# Tuning a helical minibinder against a Mor transcription activator

The target was a protein of the Mor transcription activator family, possibly a single domain of it.

Target sequence: MVMKLEDVAELLPESVQQMVDLVGFPTVEKIITHFGGATFRFTDGVHYFPKLKELIGLENAMKLREVFRGEWLYIPRCQTALRVLRNYHFKADYDHLTQTKKTSGRMAMLELCPKYQISDRKGWEILAKVRHPEAISNLALF

Its binding site combined an exposed aromatic surface on a strand, proline-containing loops, and a hydrophobic patch bordered by acidic side chains. The starting design was a 64-residue minibinder that laid two helices across this site.

Starting sequence: MSEEEERELHKKQLRNFIRITKRQIARNERFYRKTRSRRKKRRAALIIGFLSEELRNAKAALAQ

The predicted pose of the binder on its target:
Amino acid sequence: MVMKLEDVAELLPESVQQMVDLVGFPTVEKIITHFGGATFRFTDGVHYFPKLKELIGLENAMKLREVFRGEWLYIPRCQTALRVLRNYHFKADYDHLTQTKKTSGRMAMLELCPKYQISDRKGWEILAKVRHPEAISNLALF
Amino acid sequence: MSEEEERELHKKQLRNFIRITKRQIARNERFYRKTRSRRKKRRAALIIGFLSEELRNAKAALAQ
Repeated sequence: MVMKLEDVAELLPESVQQMVDLVGFPTVEKIITHFGGATFRFTDGVHYFPKLKELIGLENAMKLREVFRGEWLYIPRCQTALRVLRNYHFKADYDHLTQTKKTSGRMAMLELCPKYQISDRKGWEILAKVRHPEAISNLALF
Repeated sequence: MSEEEERELHKKQLRNFIRITKRQIARNERFYRKTRSRRKKRRAALIIGFLSEELRNAKAALAQ
């Protein structure tokens, strides 16, 4: 099975899925990464909207403001979903480097571990576990 | 708005998130029990697992 980005979105709380429907998962990933664990107010005031605009751009910030106007919303941490995405992308990049660009496994790890901010040991663990047909459940473990 | 008012608003939103997320978990638990598809059972279990972690995070934050 090839994991798609929207498969991870479907595993998220309803409030996060609402945001994904409005602005797409890449934009929502930025929101949960930067504001996860906080309660955020979607308003056109001077405190929250400039931060949101800087992070996701004016068009997306306006879409969220229109739907959540004046509301406070708890932003979940979503650490498991973010971990699954990181591990999926790490594996995909490794395969591209070693299979398409013919980079050695050692040199691929030297490039990718800093990029994904993980240890060399964690990188090898991801590669060992993701080879199995149960990739999604294994992706969530690291 | 004072810091105390902001903290109480945050707790209110945490309690709301917990209530809604518990409902979402319950719907997926019912689906898990009723479906005969192994693939659909595994997917429901993953959804429940992801949501349960978020529920634990929100409950921990509320207890602070």

The binder's first helix ran from target Trp72 and Tyr74 past Pro13 to Glu14. Its second helix covered target Leu11 and the stretch from Pro76 to Ala81. All structures and outcomes described here were computed, and none was measured in an experiment. Each variant was made from the best design so far, initially the starting design.

## 1. L14E/N57H

Binder Leu14, in the first helix, rested on target Tyr74. Asn57, in the second, touched target Arg77 and hydrogen-bonded to Gln79. Versus the starting design, L14E/N57H was predicted to bind far worse.

The binder moved to a different pose, in which neither new residue held a contact. Placing a charge against an aromatic ring may have been costly, but the two effects could not be separated.

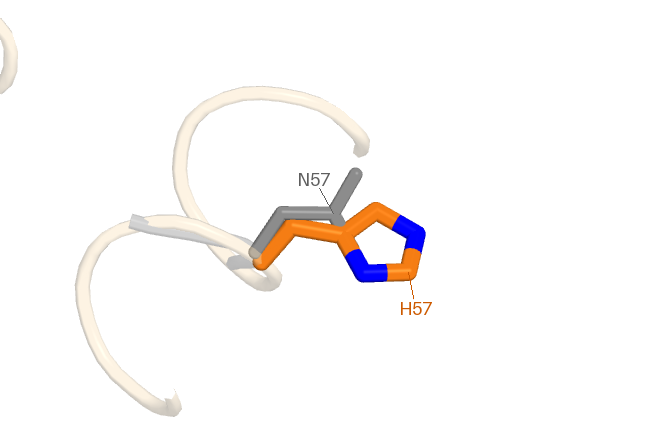
N57H with the old binder laid onto the new pose, the old side chain gray and the new one orange; target residues, blue in close-ups, are too distant to be drawn here. Throughout, dashed lines are the polar contacts of just the one model drawn; the text counts only contacts that most of the models share.

## 2. L14Y/L46I

Binder Leu14 lay against target Tyr74, and Leu46, in the second helix, against target Ile136. With L14Y/L46I introduced, the predicted affinity fell.

The binder docked differently, with Tyr14 lacking a stable partner and Ile46 meeting target Val67. Both replacements kept considerable hydrophobic character, which suggested that shape also mattered.

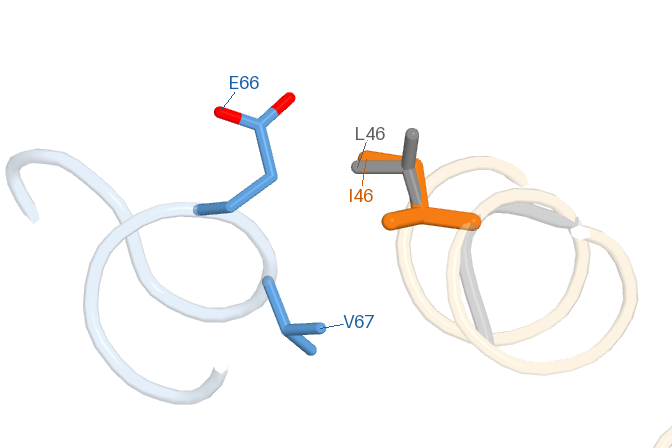
L46I near target Glu66 and Val67, with the old binder laid onto the new pose.

## 3. I47T/A58L

In the binder's second helix, Ile47 contacted target Leu11, while Ala58 only grazed target Tyr74. The thing to know about I47T/A58L is that it greatly weakened the modelled interaction.

No reliable arrangement of the complex emerged. Threonine may have been too polar beside Leu11, or leucine too bulky at position 58.

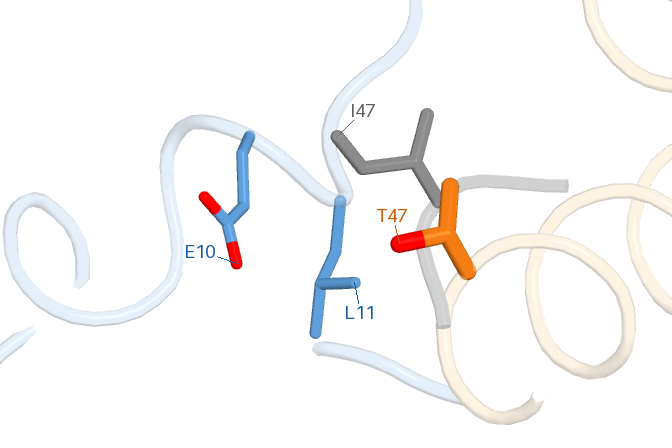
I47T with target Glu10 and Leu11.

## 4. R43E/F50Y/E53R/E54D

Along the second helix, binder Arg43 formed a salt bridge with target Glu10, and Phe50 sat on target Leu11, Thr80 and Ala81. Binder Glu53 hydrogen-bonded to target Gln79 and Thr80, and Glu54 to the backbone of target Arg77 and Cys78. Binding was computed for R43E/F50Y/E53R/E54D, which hurt it badly.

The binder could not be placed with confidence. Repulsion between Glu43 and target Glu10 was one plausible cause, and a hydroxyl in the hydrophobic patch another.

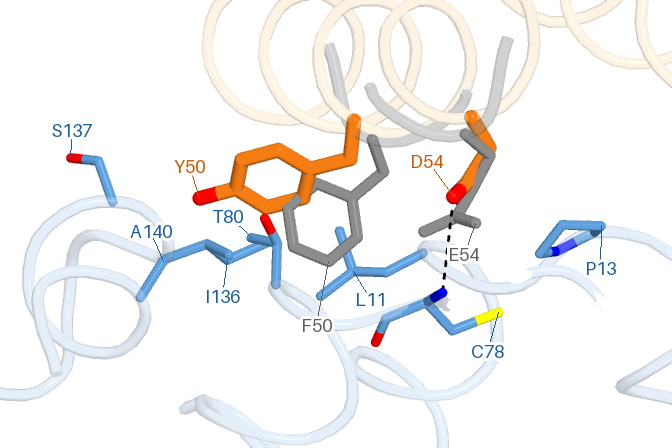
F50Y and E54D with target Leu11, Pro13, Cys78, Thr80 and Ile136.

## 5. L46Y/F50Y

Binder Leu46 touched target Ile136, and Phe50, one helical turn along, covered target Leu11, Thr80 and Ala81. The binder with L46Y/F50Y was predicted to underperform the starting design by a wide margin.

Its position on the target was uncertain. A buried tyrosine hydroxyl needs a hydrogen-bond partner to make up for lost water, and this largely nonpolar patch may not have offered one.

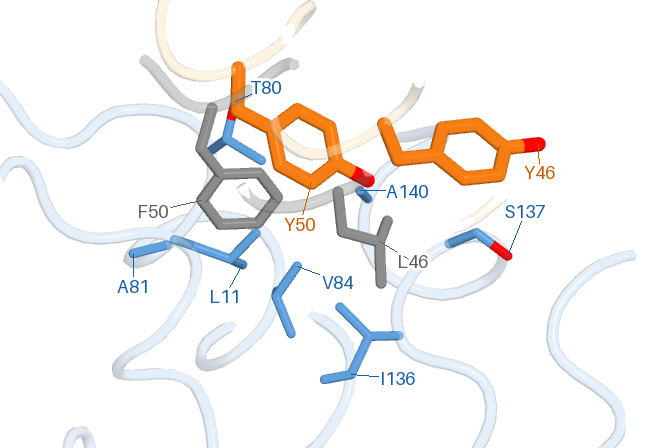
L46Y and F50Y with target Leu11, Thr80, Ala81, Val84 and Ile136.

## 6. F17W/I47E/F50M/L51A

Binder Phe17, in the first helix, nestled among target Pro13, Tyr74 and Pro76. In the second, Ile47 and Phe50 shared target Leu11, and Leu51 touched Pro13. The modelled complex bearing F17W/I47E/F50M/L51A was likely far looser than that of the starting design.

No dependable pose was found. Reshaping so much of the hydrophobic centre while adding a charge probably disrupted the fit.

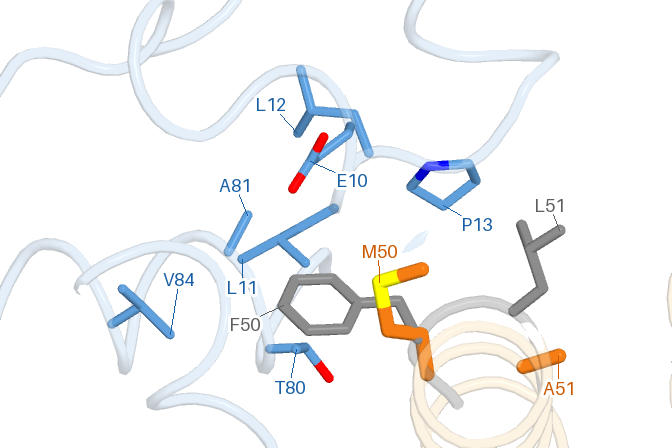
F50M and L51A with target Leu11, Leu12, Pro13, Thr80 and Ala81.

## 7. L51R/E53Y/N57T/A58Q

In the second helix, binder Leu51 met target Pro13, Glu53 and Asn57 both hydrogen-bonded to target Gln79, and Ala58 brushed target Tyr74. Versus the starting design, L51R/E53Y/N57T/A58Q was expected to bind far worse.

The model gave no trustworthy contacts. A long, charged arginine may have been hard to accommodate beside Pro13, although any of the four mutations could have contributed.

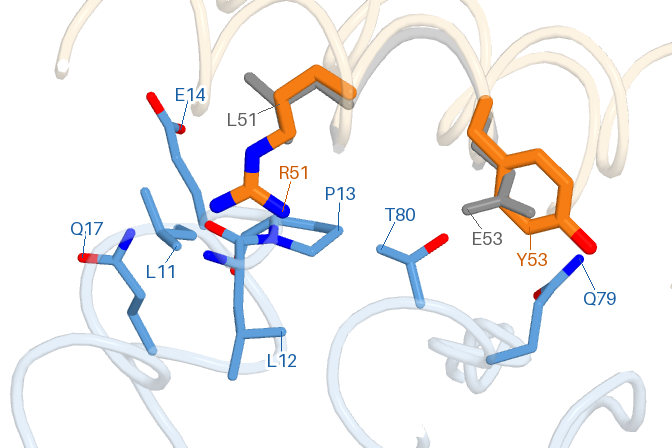
L51R and E53Y laid onto the earlier design's pose, near target Pro13, Glu14, Gln79 and Thr80.

## 8. H10R/N57E

Binder His10, in the first helix, hydrogen-bonded to target Thr39 and touched Tyr74, while Asn57 engaged target Arg77 and Gln79. With H10R/N57E introduced, the computed affinity dropped.

The pose changed, leaving both new side chains without lasting contacts. Disturbing hydrogen bonds on both helices at once may have made the original alignment less favorable.

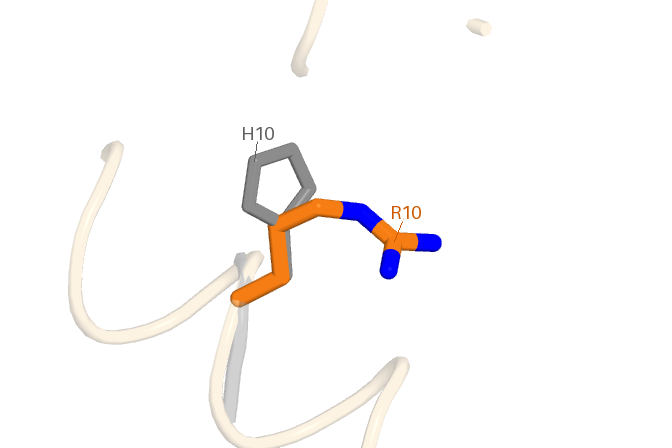
H10R with the old binder laid onto the new pose and no target residue close enough to be drawn.

## 9. Q13I/I47Y

Binder Gln13, in the first helix, lay on target Thr39 and Trp72, and Ile47 on target Leu11. The thing to know about Q13I/I47Y is that it left the predicted interaction about the same, so it was not kept.

Ile13 contacted target Trp72, Leu73 and Tyr74. Tyr47 still met Leu11 and hydrogen-bonded to target Gln17 and the Leu12 backbone, while binder Gln24 lost its own bond to that backbone. The gains and losses may have cancelled.

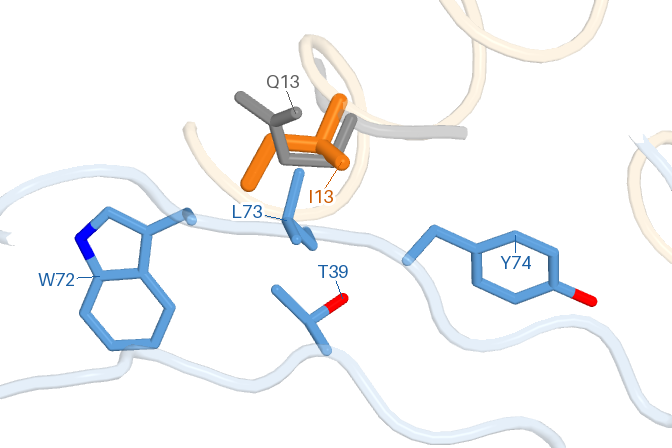
Q13I with target Thr39, Trp72, Leu73 and Tyr74.

## 10. L14I/F50E

Binder Leu14 leaned on target Tyr74, and Phe50 spanned target Leu11, Thr80 and Ala81. Binding was modelled for L14I/F50E, which hurt it.

Ile14 preserved the Tyr74 contact, but Glu50 reached only Thr80, and binder Asn57 lost its hydrogen bond to target Gln79. The likelier cause was the exchange of an aromatic ring for a carboxylate over a hydrophobic surface.

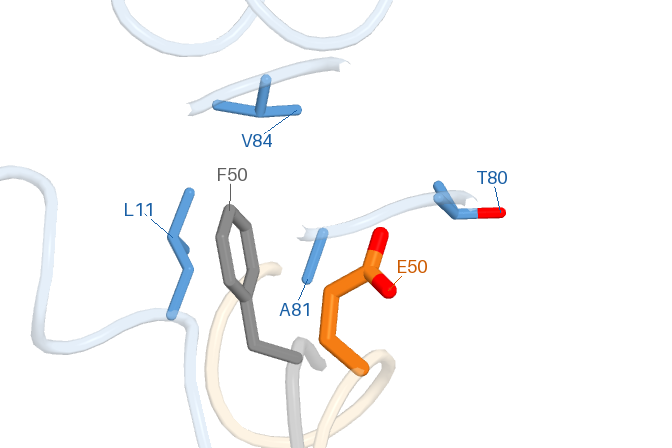
F50E with target Leu11, Thr80, Ala81 and Val84.

## 11. F50D/E54F

Binder Phe50 covered the patch around target Leu11. Glu54 lay against target Pro13, Pro76 and Cys78 and bonded to the backbone of Arg77 and Cys78. The complex bearing F50D/E54F was predicted to be much looser than that of the starting design.

No convincing pose resulted. The chemistry was probably mismatched at both sites, since aspartate covers nonpolar surface poorly and a phenylalanine side chain cannot replace those hydrogen bonds.

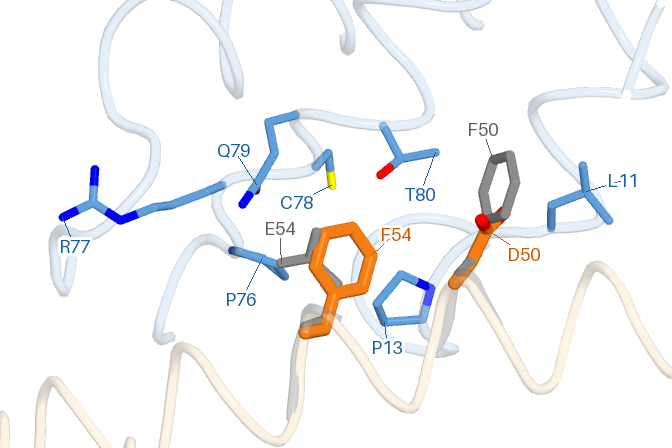
F50D and E54F laid onto the earlier design's pose, near target Leu11, Pro13, Arg77, Cys78 and Thr80.

## 12. I20Q/I47V

Binder Ile20, in the first helix, made only glancing contact with target Glu14, while Ile47 sat on target Leu11. The binder with I20Q/I47V was predicted to outbind the starting design and became the best design so far.

Val47 retained the Leu11 contact, and Gln20 had no consistent partner, so the contacts did not explain the gain. Glutamine may simply have suited a position near an acidic edge.

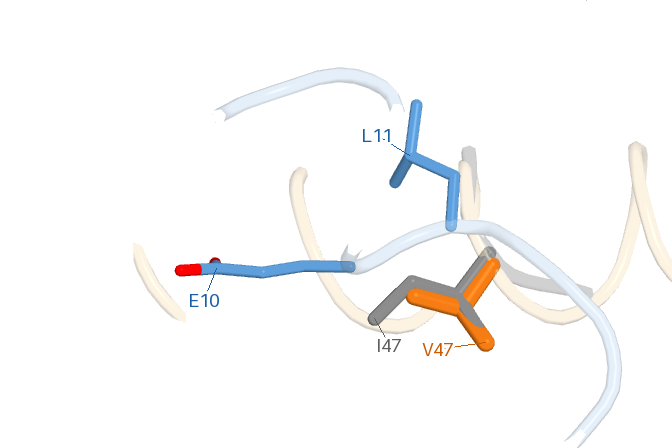
I47V with target Glu10 and Leu11.

## 13. Q13A/T35S

Binder Gln13 touched target Thr39 and Trp72, whereas Thr35, in the loop between the helices, had no regular contact with the target. The modelled complex bearing Q13A/T35S was likely tighter than that of the best design so far, and both mutations were carried forward.

Ala13 lay on Trp72, and Ser35 remained unengaged. Binder Glu6, Gln20 and Leu51 gained contacts with target Trp72, Glu14 and Leu12, respectively, while others lapsed, including that of binder His10 with Tyr74. The small alanine may have let the helix settle against the strand, though it was not tested alone.

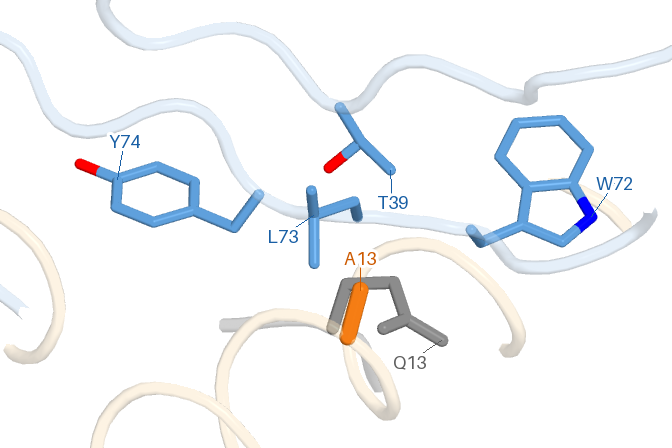
Q13A with target Thr39, Trp72, Leu73 and Tyr74.

## 14. L9I/Q24W/R43G/E53L

In the first helix, binder Leu9 touched target Trp72, and Gln24 hydrogen-bonded to the backbone of target Leu12 and Glu14. In the second, Arg43 paired with target Glu10 and Glu53 with target Thr80. Versus the best design so far, L9I/Q24W/R43G/E53L was predicted to bind far worse.

The docking was too uncertain to interpret. Removing several polar links probably contributed, and glycine may also have destabilized the helix.

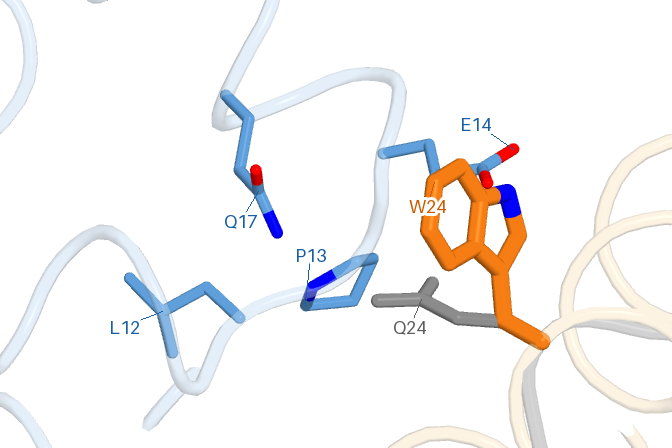
Q24W laid onto the earlier design's pose, near target Leu12, Pro13, Glu14 and Gln17.

## 15. L9F/H10R

Binder Leu9 and His10 both rested on target Trp72, and His10 also on Thr39. With L9F/H10R introduced, the expected affinity held about steady, and the mutations were not retained.

Both new residues kept those contacts, and Arg10 added a hydrogen bond to target Tyr48. This end of the interface appeared to tolerate larger side chains, with the extra bond perhaps worth little in competition with water.

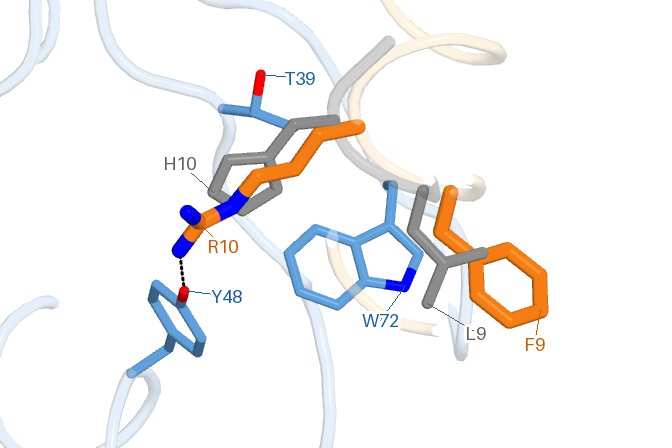
L9F and H10R with target Thr39, Tyr48 and Trp72.

## 16. F17M/R39K/V47L/F50W

Binder Phe17 sat among target Pro13, Tyr74 and Pro76. In the second helix, Arg39 scarcely reached target Met1, and Val47 and Phe50 both contacted target Leu11. The thing to know about F17M/R39K/V47L/F50W is that it sharply weakened the computed interaction.

The binder found no well-defined placement. Each mutation kept its broad chemical class, so the loss of a ring at 17 or added bulk around Leu11 may have spoiled the fit.

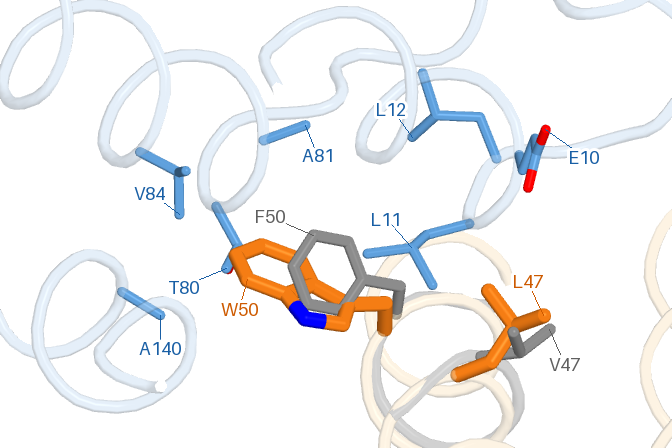
V47L and F50W laid onto the earlier design's pose, near target Leu11, Thr80, Ala81 and Val84.

## 17. E6D/L51A/E53P/E54D

Binder Glu6, early in the first helix, touched target Trp72, and Leu51 touched target Leu12 and Pro13. Glu53 hydrogen-bonded to target Thr80, and Glu54 to the backbone of target Arg77 and Cys78. The binder with E6D/L51A/E53P/E54D was predicted to roughly match the best design so far and was not adopted.

Asp6 only skimmed Trp72, Ala51 lost contact, and Pro53 met target Gln79. Asp54 preserved the backbone bonds, and binder Gln20 gained one to the backbone of target Ser15. These bonds may have offset the lost packing and the usual cost of proline in a helix.

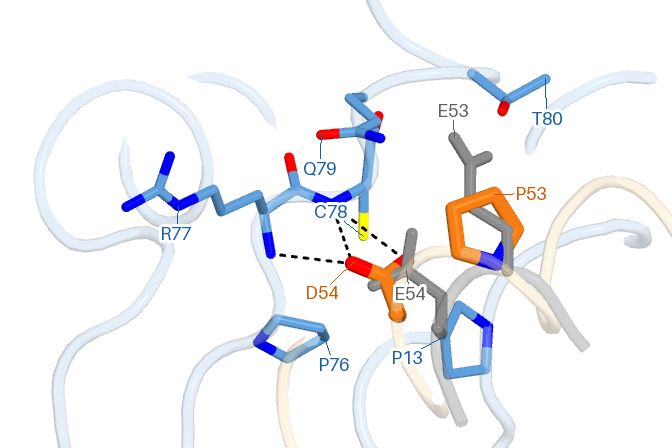
E53P and E54D with target Pro13, Pro76, Arg77, Cys78, Gln79 and Thr80.

## 18. F31R/L46F/E54Q/N57Q

Binder Phe31, late in the first helix, had no stable target partner, and Leu46 touched target Ile136. Glu54 bonded to the backbone of target Arg77 and Cys78, and Asn57 to target Gln79. The modelled complex bearing F31R/L46F/E54Q/N57Q was likely tighter than that of the best design so far, and all four mutations were kept.

Arg31 formed a salt bridge with target Glu10, which also engaged binder Arg27 and Asn28 as Arg43 shifted to target Asp7. Phe46 reached target Val8, Leu11, Val84 and Ile136. Gln54 kept the Arg77 backbone bond, while Gln57 only grazed that residue. Broader hydrophobic coverage and the network around Glu10 were plausible reasons, but neither was isolated.

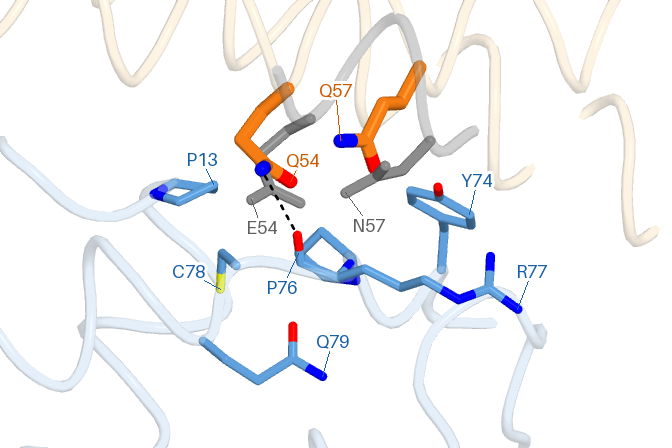
E54Q and N57Q with target Pro13, Tyr74, Pro76, Arg77, Cys78 and Gln79.

## The best design and what the target favored

Variant 18 was the overall best, carrying Q13A/I20Q/F31R/T35S/L46F/I47V/E54Q/N57Q. It was predicted to bind far better than the starting design, with a confidently modelled interface.

Final sequence: MSEEEERELHKKALRNFIRQTKRQIARNERRYRKSRSRRKKRRAAFVIGFLSEQLRQAKAALAQ

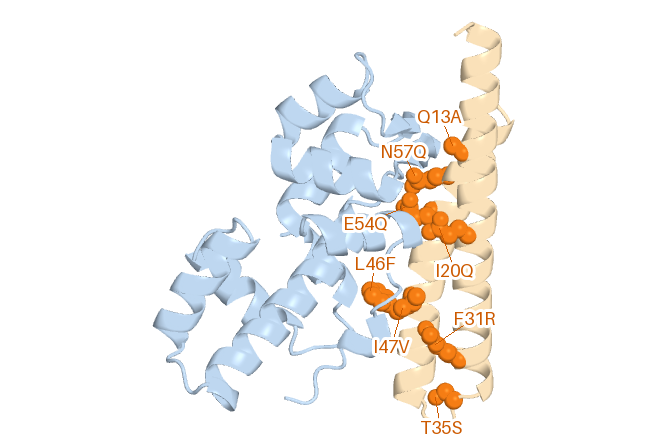
The whole final complex, with the target pale blue, the binder pale orange and the side chains that differ from the start as orange spheres.

Because mutations always came in groups, the preferences at single positions remained inferences. The predictions favored a hydrophobic centre built on binder phenylalanines: Phe17 against target Pro13, Tyr74 and Pro76, and Phe46 and Phe50 around target Leu11, with Val47 alongside. On the target's Trp72 and Tyr74 surface, they favored nonpolar binder residues at 9 and 14 and a small one at 13.

Around that centre, the predictions favored side chains able to hydrogen-bond to the target backbone, namely Gln24 and a glutamine or acidic residue at 54. Binder arginines at 27, 31 and 43 complemented the target's acidic Glu10 and Asp7.

The predictions disfavored charges in the hydrophobic centre and the removal of several polar links at once. Every variant that replaced binder Leu14, Phe17 or Phe50 was predicted to bind worse, even with a similar side chain, which argued for keeping those three.